Minibinder design against the S1 RNA-binding domain of the Staphylococcus aureus transcription accessory protein

Target, transcription accessory protein (S1 RNA-binding domain): MQSVEDAIKGAQDIIAEQISDNPKYRTKILKDMYHQGVLTTSKKKNAEDEKGIFEMYYAYSEPIKRIANHRVLAVNRGEKEKVLSVKFEFDTTSVEDFIARQEIIIIM
Starting binder, 63 residues: MKKSKSSAKELIRKIRPKKLFRLQRQFFRVFMRIKANDDDDDPDDDDDEIMERIIRAIAEEED

Co-folded model of the target and the binder:
Amino acid sequence: MQSVEDAIKGAQDIIAEQISDNPKYRTKILKDMYHQGVLTTSKKKNAEDEKGIFEMYYAYSEPIKRIANHRVLAVNRGEKEKVLSVKFEFDTTSVEDFIARQEIIIIM
Amino acid sequence: MKKSKSSAKELIRKIRPKKLFRLQRQFFRVFMRIKANDDDDDPDDDDDEIMERIIRAIAEEED
Repeated sequence: MQSVEDAIKGAQDIIAEQISDNPKYRTKILKDMYHQGVLTTSKKKNAEDEKGIFEMYYAYSEPIKRIANHRVLAVNRGEKEKVLSVKFEFDTTSVEDFIARQEIIIIM
Repeated sequence: MKKSKSSAKELIRKIRPKKLFRLQRQFFRVFMRIKANDDDDDPDDDDDEIMERIIRAIAEEED
């Protein structure tokens, strides 16, 4: 019977939920996504694009803060027509470090 | 002990697969919508203004 360990896990889950819903952490995470986020597009493996309308996006990557609005329009259209797979990549290391530093302060 | 960094990192791991991923998807969807509807491609746009629009749009979806 490991009720103490279960209570510790329950408290850790509550703390993790509070961090996730914390407006300060949330704002920091969103800012990092904007400043560090990268849009990556690729052609879907079964896609039909007979005229090659989206060919430049078959293997494309660009920081989202630098992408021109007309490229966003094209990428959105390619995704809607099921030609492009669109991914947003974001390195979570800085967010993990930021949250870990705040947790050390709170626990102490 | 002053060194509890591994415990905090483990807590972050518990939230990252679900809540962080959901927020990341929501951010990306909102960003792409805002940029697609924005006729102004002005390089002088303020990053804080763009971020405020994103944060507000996300809050509206959650309400």
Both the structures and the outcomes described here were computed by a model; nothing was measured.

The first design was built on the starting binder, which served as the reference until a design was predicted to beat it. It carried I to L at position 12 and D to E at position 40, and the binder was predicted to be on par with the reference. I12, on helix 1, had lain against E96, I99 and A100 of the target; L12 made only light contact with target I15 and E103. In the loop, D40 had only brushed N69 of the target, while the backbone of E40 hydrogen-bonded to it. Both swaps kept the character of the side chain, which may be why little changed. The reference stayed as it was.

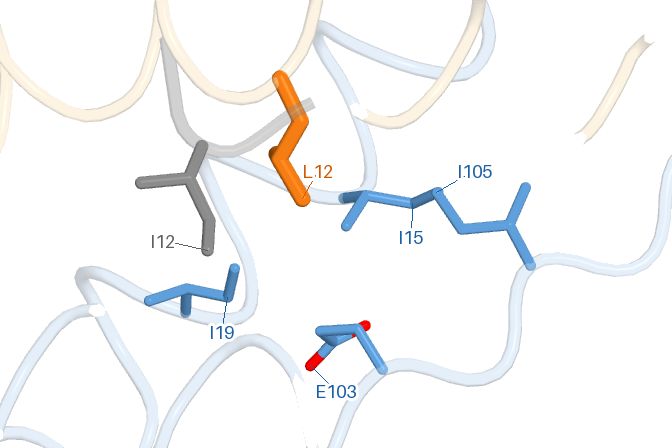
I to L at position 12, with the old binder laid onto the new pose, near target I15, I19, E103 and I105; the old side chain is gray, the new one orange and the target's residues blue. In every panel, a dashed line is a polar contact in that particular model; a bond that most other predictions lack is treated as absent in the text.

The next design changed the binder by D to S at position 39, and the predicted consequence for binding was no net effect. D39 sits in the loop between the helices and had only grazed N69 of the target. S39 made no lasting contact at all. With so little there to lose, a flat result is unsurprising. The mutation was not carried forward.

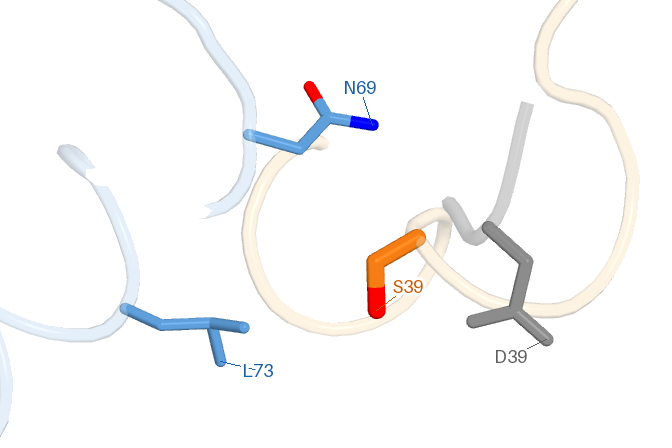
D to S at position 39, near target N69 and L73.

Then came F to Y at position 27 together with D to A at position 40. For the binder in complex with the target, this pair was predicted to reduce affinity. F27, in the middle of helix 1, had filled a greasy pocket formed by L30, M33, Y34, I64 and F88 of the target. Y27 kept most of those neighbors and its side chain hydrogen-bonded to the backbone of Y34, but it lost I64. A40 touched N69 as lightly as D40 had. The added hydroxyl was probably a poor fit for such an oily setting, though the two mutations were not tested apart. The reference was kept.

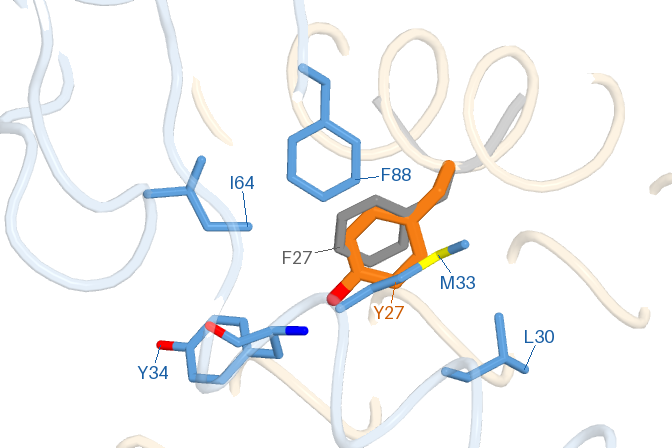
F to Y at position 27, near target L30, M33, Y34, I64 and F88.

After F to Y at position 31 and K to T at position 35, the binder was predicted to hold on to the target much more loosely than the reference did. F31, one turn along helix 1 from F27, had rested on Y34, I64 and I67 of the target. Y31 kept only I64, adding a side-chain hydrogen bond to that residue's backbone. K35 had hydrogen-bonded to N69 and lain along V72; the shorter T35 kept the hydrogen bond and lost V72. Both positions gave up nonpolar contact, which probably contributed, but their shares cannot be separated. Neither mutation was kept.

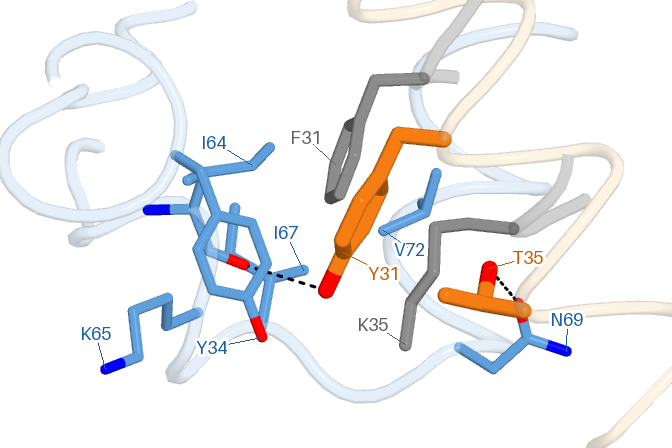
F to Y at position 31 and K to T at position 35, near target Y34, I64, K65, I67, N69 and V72.

Put simply, M to Y at position 51 was predicted to make this binder stick to the target just as before. M51, on helix 2, had leaned on L30, K31 and Y34 of the target, and Y51 leaned on the same three. Elsewhere, binder L20 lost T92 and F31 lost Y34, while I54 and I55 gained contact with Y34 and L30. An aromatic ring seems able to do the methionine's job here. The reference did not change.

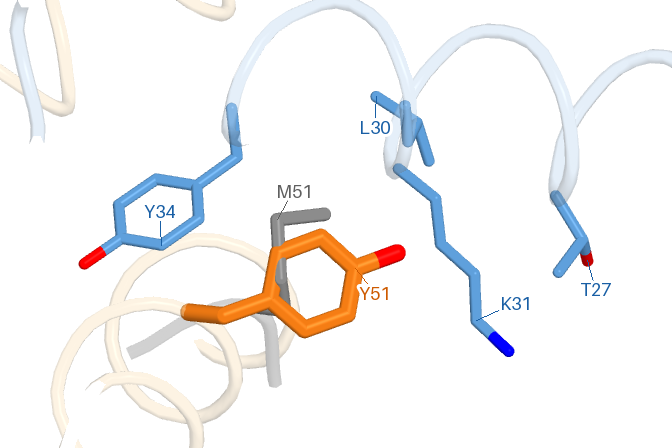
M to Y at position 51, near target T27, L30, K31 and Y34.

F to L at position 27 was paired with D to E at position 41 in the loop, and the pair was predicted to weaken binding to the target severely. In the reference, F27 filled its pocket and D41 lay against N69 of the target. The model could not place the new binder reliably, so there are no trustworthy contacts to compare. Losing the aromatic ring at 27 is a plausible cause, but this design alone cannot show it. The reference stood.

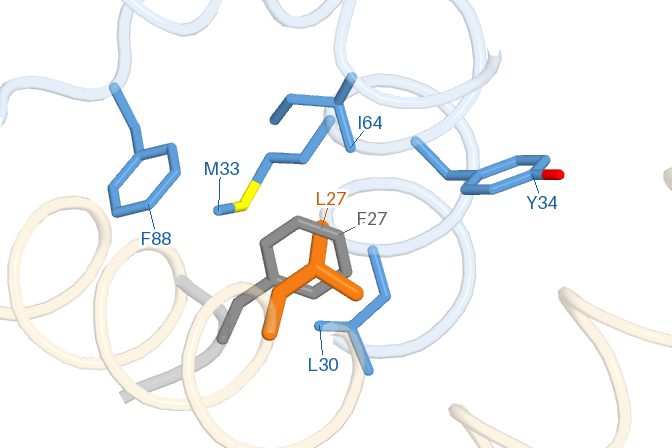
F to L at position 27, near target L30, M33, Y34, I64 and F88.

F to L at position 27 came up again, this time with L to V at position 20, and the binder was predicted to be looser than the reference. L27 kept M33 and F88 of the target but lost L30, Y34 and I64. L20, also on helix 1, had sat against I29 and T92; the smaller V20 met F90 instead. Both side chains shrank, so both may have left the interface less well filled. Neither was carried forward.

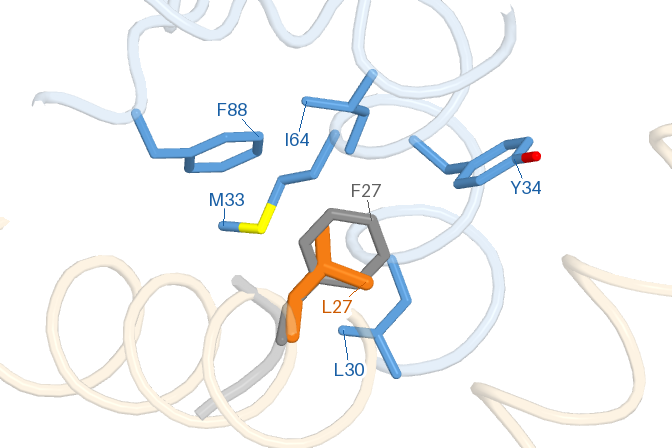
F to L at position 27, near target L30, M33, Y34, I64 and F88.

The binder was next changed by K to N at position 19 and M to L at position 32, and the predicted consequence for binding was impairment. Both residues are on helix 1. K19 had formed a salt bridge with E17 of the target and rested on S20; N19 kept S20 and its side chain hydrogen-bonded to the backbone of A16, but the charge pairing was gone. M32 had covered L39, V72 and V75, whereas L32 had only faint contact with L39, V72 and N76. Either loss could have mattered. The reference was unchanged.

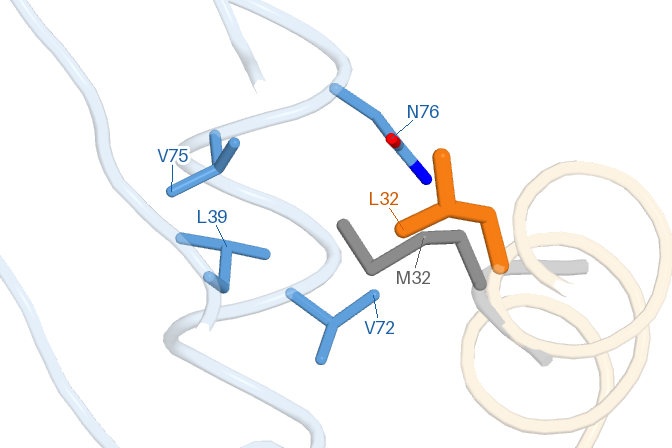
M to L at position 32, near target L39, V72, V75 and N76.

For the binder in complex with the target, L to M at position 23 combined with K to Y at position 35 was predicted to reduce affinity sharply. M23 sat against R26, I29 and L30 of the target, exactly as L23 had. Y35 still touched N69 and V72 but no longer hydrogen-bonded to N69. That lost bond is one candidate cause, yet it looks small beside the size of the predicted drop, and the contacts do not fully explain it. Neither mutation was kept.

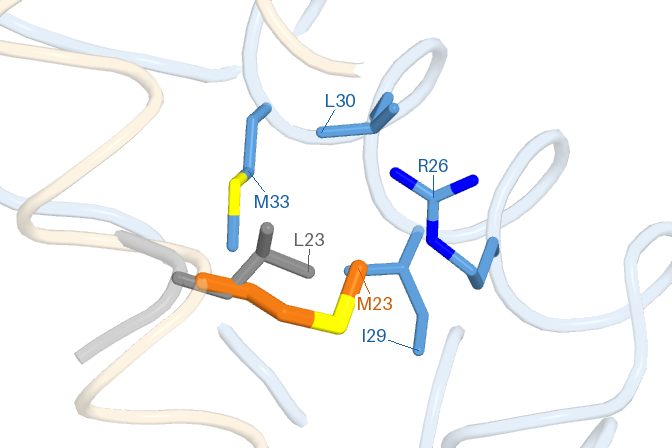
L to M at position 23, near target R26, I29, L30 and M33.

After M to R at position 32 and M to I at position 51, the binder was predicted to hold on to the target more tightly than the reference did. R32 formed a salt bridge with E79 of the target, hydrogen-bonded to N76, and lay against V72, N76 and V86, giving up L39 and V75. I51 kept K31 and Y34 and traded L30 for H35. The new pairing of opposite charges at position 32 is a likely contributor, although the part played by I51 was not isolated. Both mutations were carried forward, and this design became the reference.

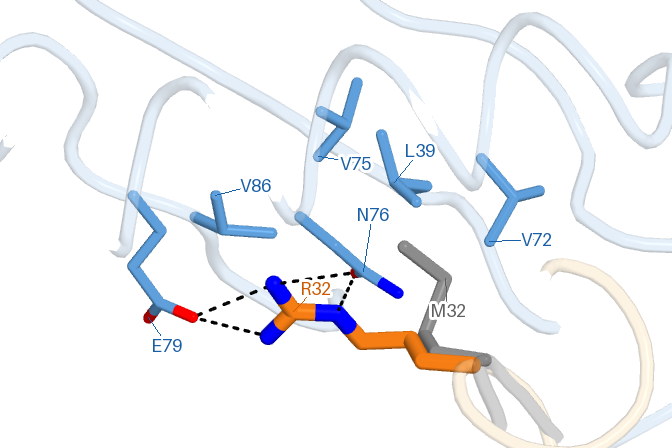
M to R at position 32, near target L39, V72, V75, N76, E79 and V86.

Put simply, P to E at position 43 was predicted to make this binder stick to the target just as before. Position 43 is in the loop, and neither P43 nor E43 had any lasting contact with the target. The one recorded change was elsewhere, where binder R13 lost E96. A residue facing away from the target has little direct say in binding. The mutation was left out.

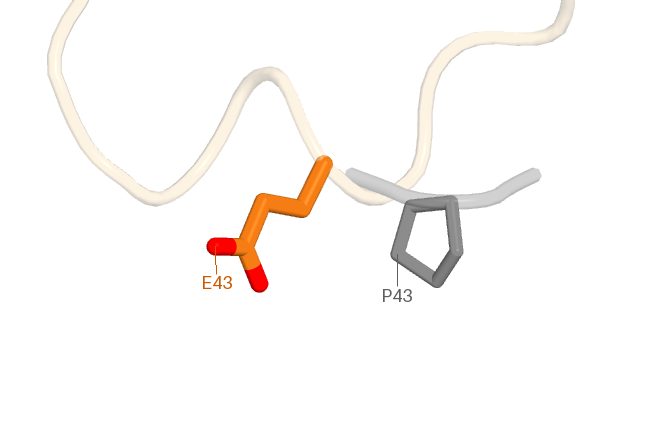
P to E at position 43, with the old binder laid onto the new pose and no target residue close enough to be drawn.

The next design had R to N at position 16 and F to L at position 28, both on helix 1, and was predicted to leave binding to the target as it was. In this reference, neither R16 nor its replacement N16 had a firm hold on the target. F28 had lain across L39, V86, K87 and F88; L28 kept only F88. The loss of contact came without a predicted penalty, perhaps because leucine is still nonpolar. The reference stayed in place.

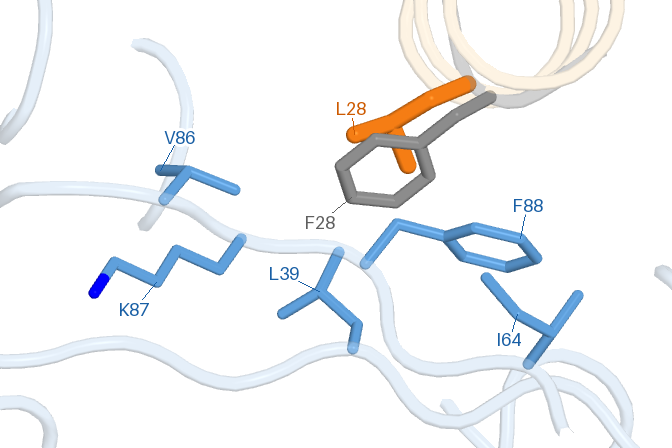
F to L at position 28, near target L39, I64, V86, K87 and F88.

With D to M at position 38, the binder was predicted to be tighter than the reference. D38 sits at the start of the loop, where its backbone had hydrogen-bonded to N69 of the target. M38 had only slight contact with N69, and the backbone of neighboring D39 took over that hydrogen bond. Binder A36 also gained contact with V72. Keeping a link to N69 may have helped, but these modest shifts do not clearly account for the gain. The mutation was carried forward, making this design the reference.

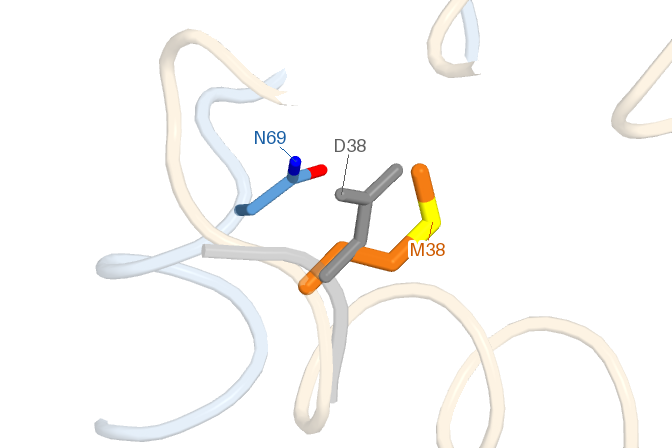
D to M at position 38, near target N69.

The binder was then changed by K to L at position 5 and I to F at position 12, with no net effect predicted for binding. K5, near the start of helix 1, had no firm contact in this reference, while L5 reached A100, R101 and I104 of the target. F12 exchanged A100 and E103 for I15 and I99. Extra nonpolar contact at this end of the helix evidently bought little in the model. Neither mutation was adopted.

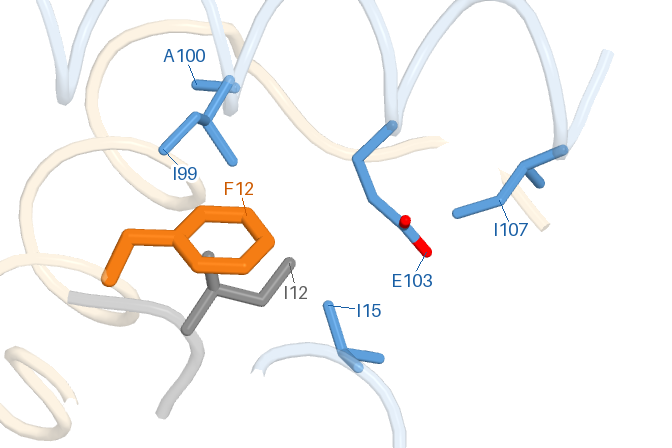
I to F at position 12, near target I15, I99, A100, E103 and I107.

For the binder in complex with the target, F to Y at position 28 was predicted to reduce affinity. Y28 stayed against V86 and F88 and its side chain hydrogen-bonded to the backbone of V86, but contact with L39 and K87 disappeared. Leucine had been tolerated here with even fewer contacts, so the tyrosine's polar hydroxyl, rather than lost contact alone, is the likelier problem. The reference kept F28.

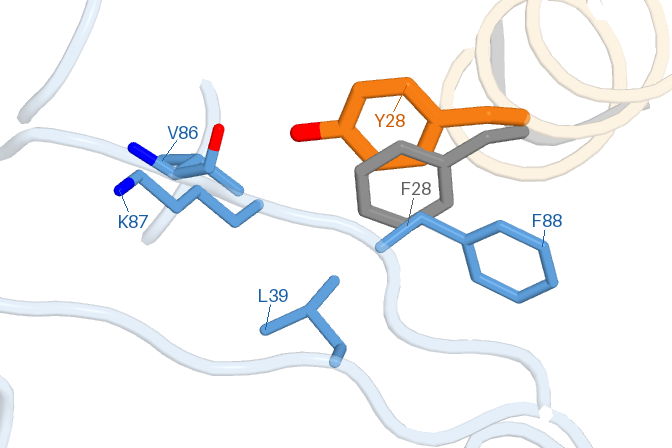
F to Y at position 28, near target L39, V86, K87 and F88.

After R to M at position 16, the binder was predicted to hold on to the target about as tightly as the reference did. R16 now lay against E96 and I99 of the target, and M16 turned to A16 and I19. Binder R13 picked up E96, while K35 lost its contact with N69. Small gains and losses may simply have balanced. R16 remained in the reference.

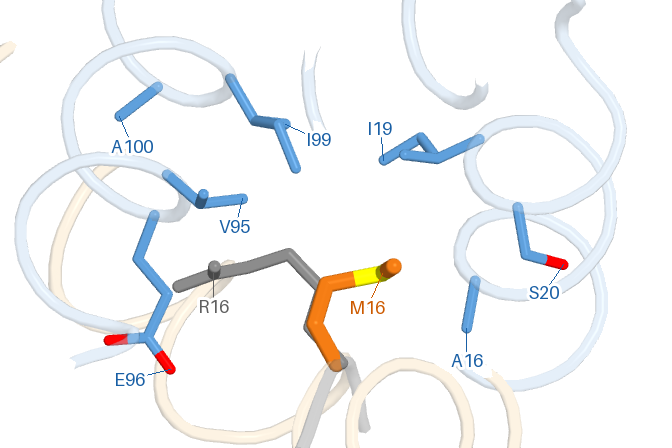
R to M at position 16, near target A16, I19, S20, V95, E96, I99 and A100.

Put simply, R to S at position 16 with K to Q at position 19 was predicted to make this binder stick to the target just as before. S16 lost E96 and I99 and found no firm replacement. Q19 moved from S20 to A16. The small, polar S16 fared no differently from M16, which suggests that the arginine's contacts contribute little. The reference was not replaced.

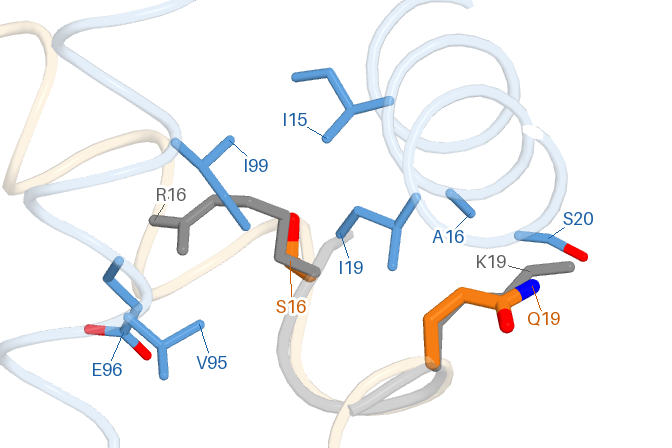
R to S at position 16 and K to Q at position 19, near target I15, A16, I19, S20, V95, E96 and I99.

The best design overall was therefore the starting binder with M to R at position 32, M to I at position 51 and D to M at position 38. It was predicted to bind far more tightly than the starting binder.

Best design: MKKSKSSAKELIRKIRPKKLFRLQRQFFRVFRRIKANMDDDDPDDDDDEIIERIIRAIAEEED

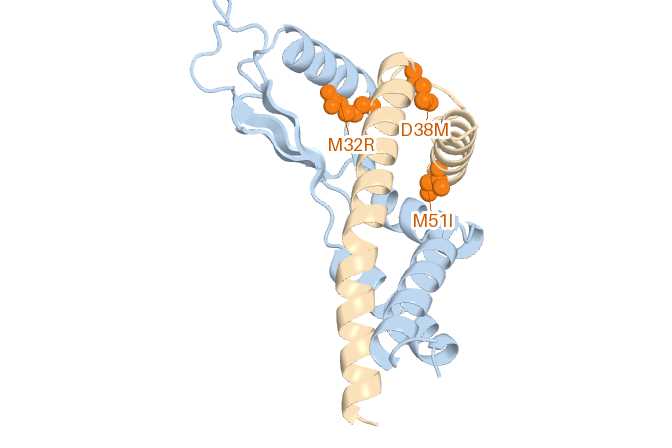
The whole complex, with the target in pale blue, the binder in pale orange and the side chains that differ from the start shown as orange spheres.

The predictions favor a binder whose first helix presents a nonpolar face to the target. Position 27 is its center: it sits among L30, M33, Y34, I64 and F88, and phenylalanine is the safest choice, since every design with tyrosine or leucine there was predicted to be worse, though always alongside another mutation. Position 28 should stay nonpolar; leucine was tolerated in a paired design, while tyrosine alone was not. F31 and K35 are best left alone, with the caution that neither was tested singly.

Position 32 faces both nonpolar residues and E79, and arginine can serve both, while leucine appeared in a weaker pair. On helix 2, position 51 needs a side chain that can rest on K31 and Y34, and methionine, tyrosine and isoleucine all seem workable. In the loop, a link to N69 is worth keeping, but it need not come from position 38, where methionine was predicted to beat aspartate. Positions 12, 16, 39 and 43 look forgiving, so they offer freedom for other goals more than gains in predicted affinity. The main things to avoid are polar groups added to the phenylalanine face and smaller side chains at its center.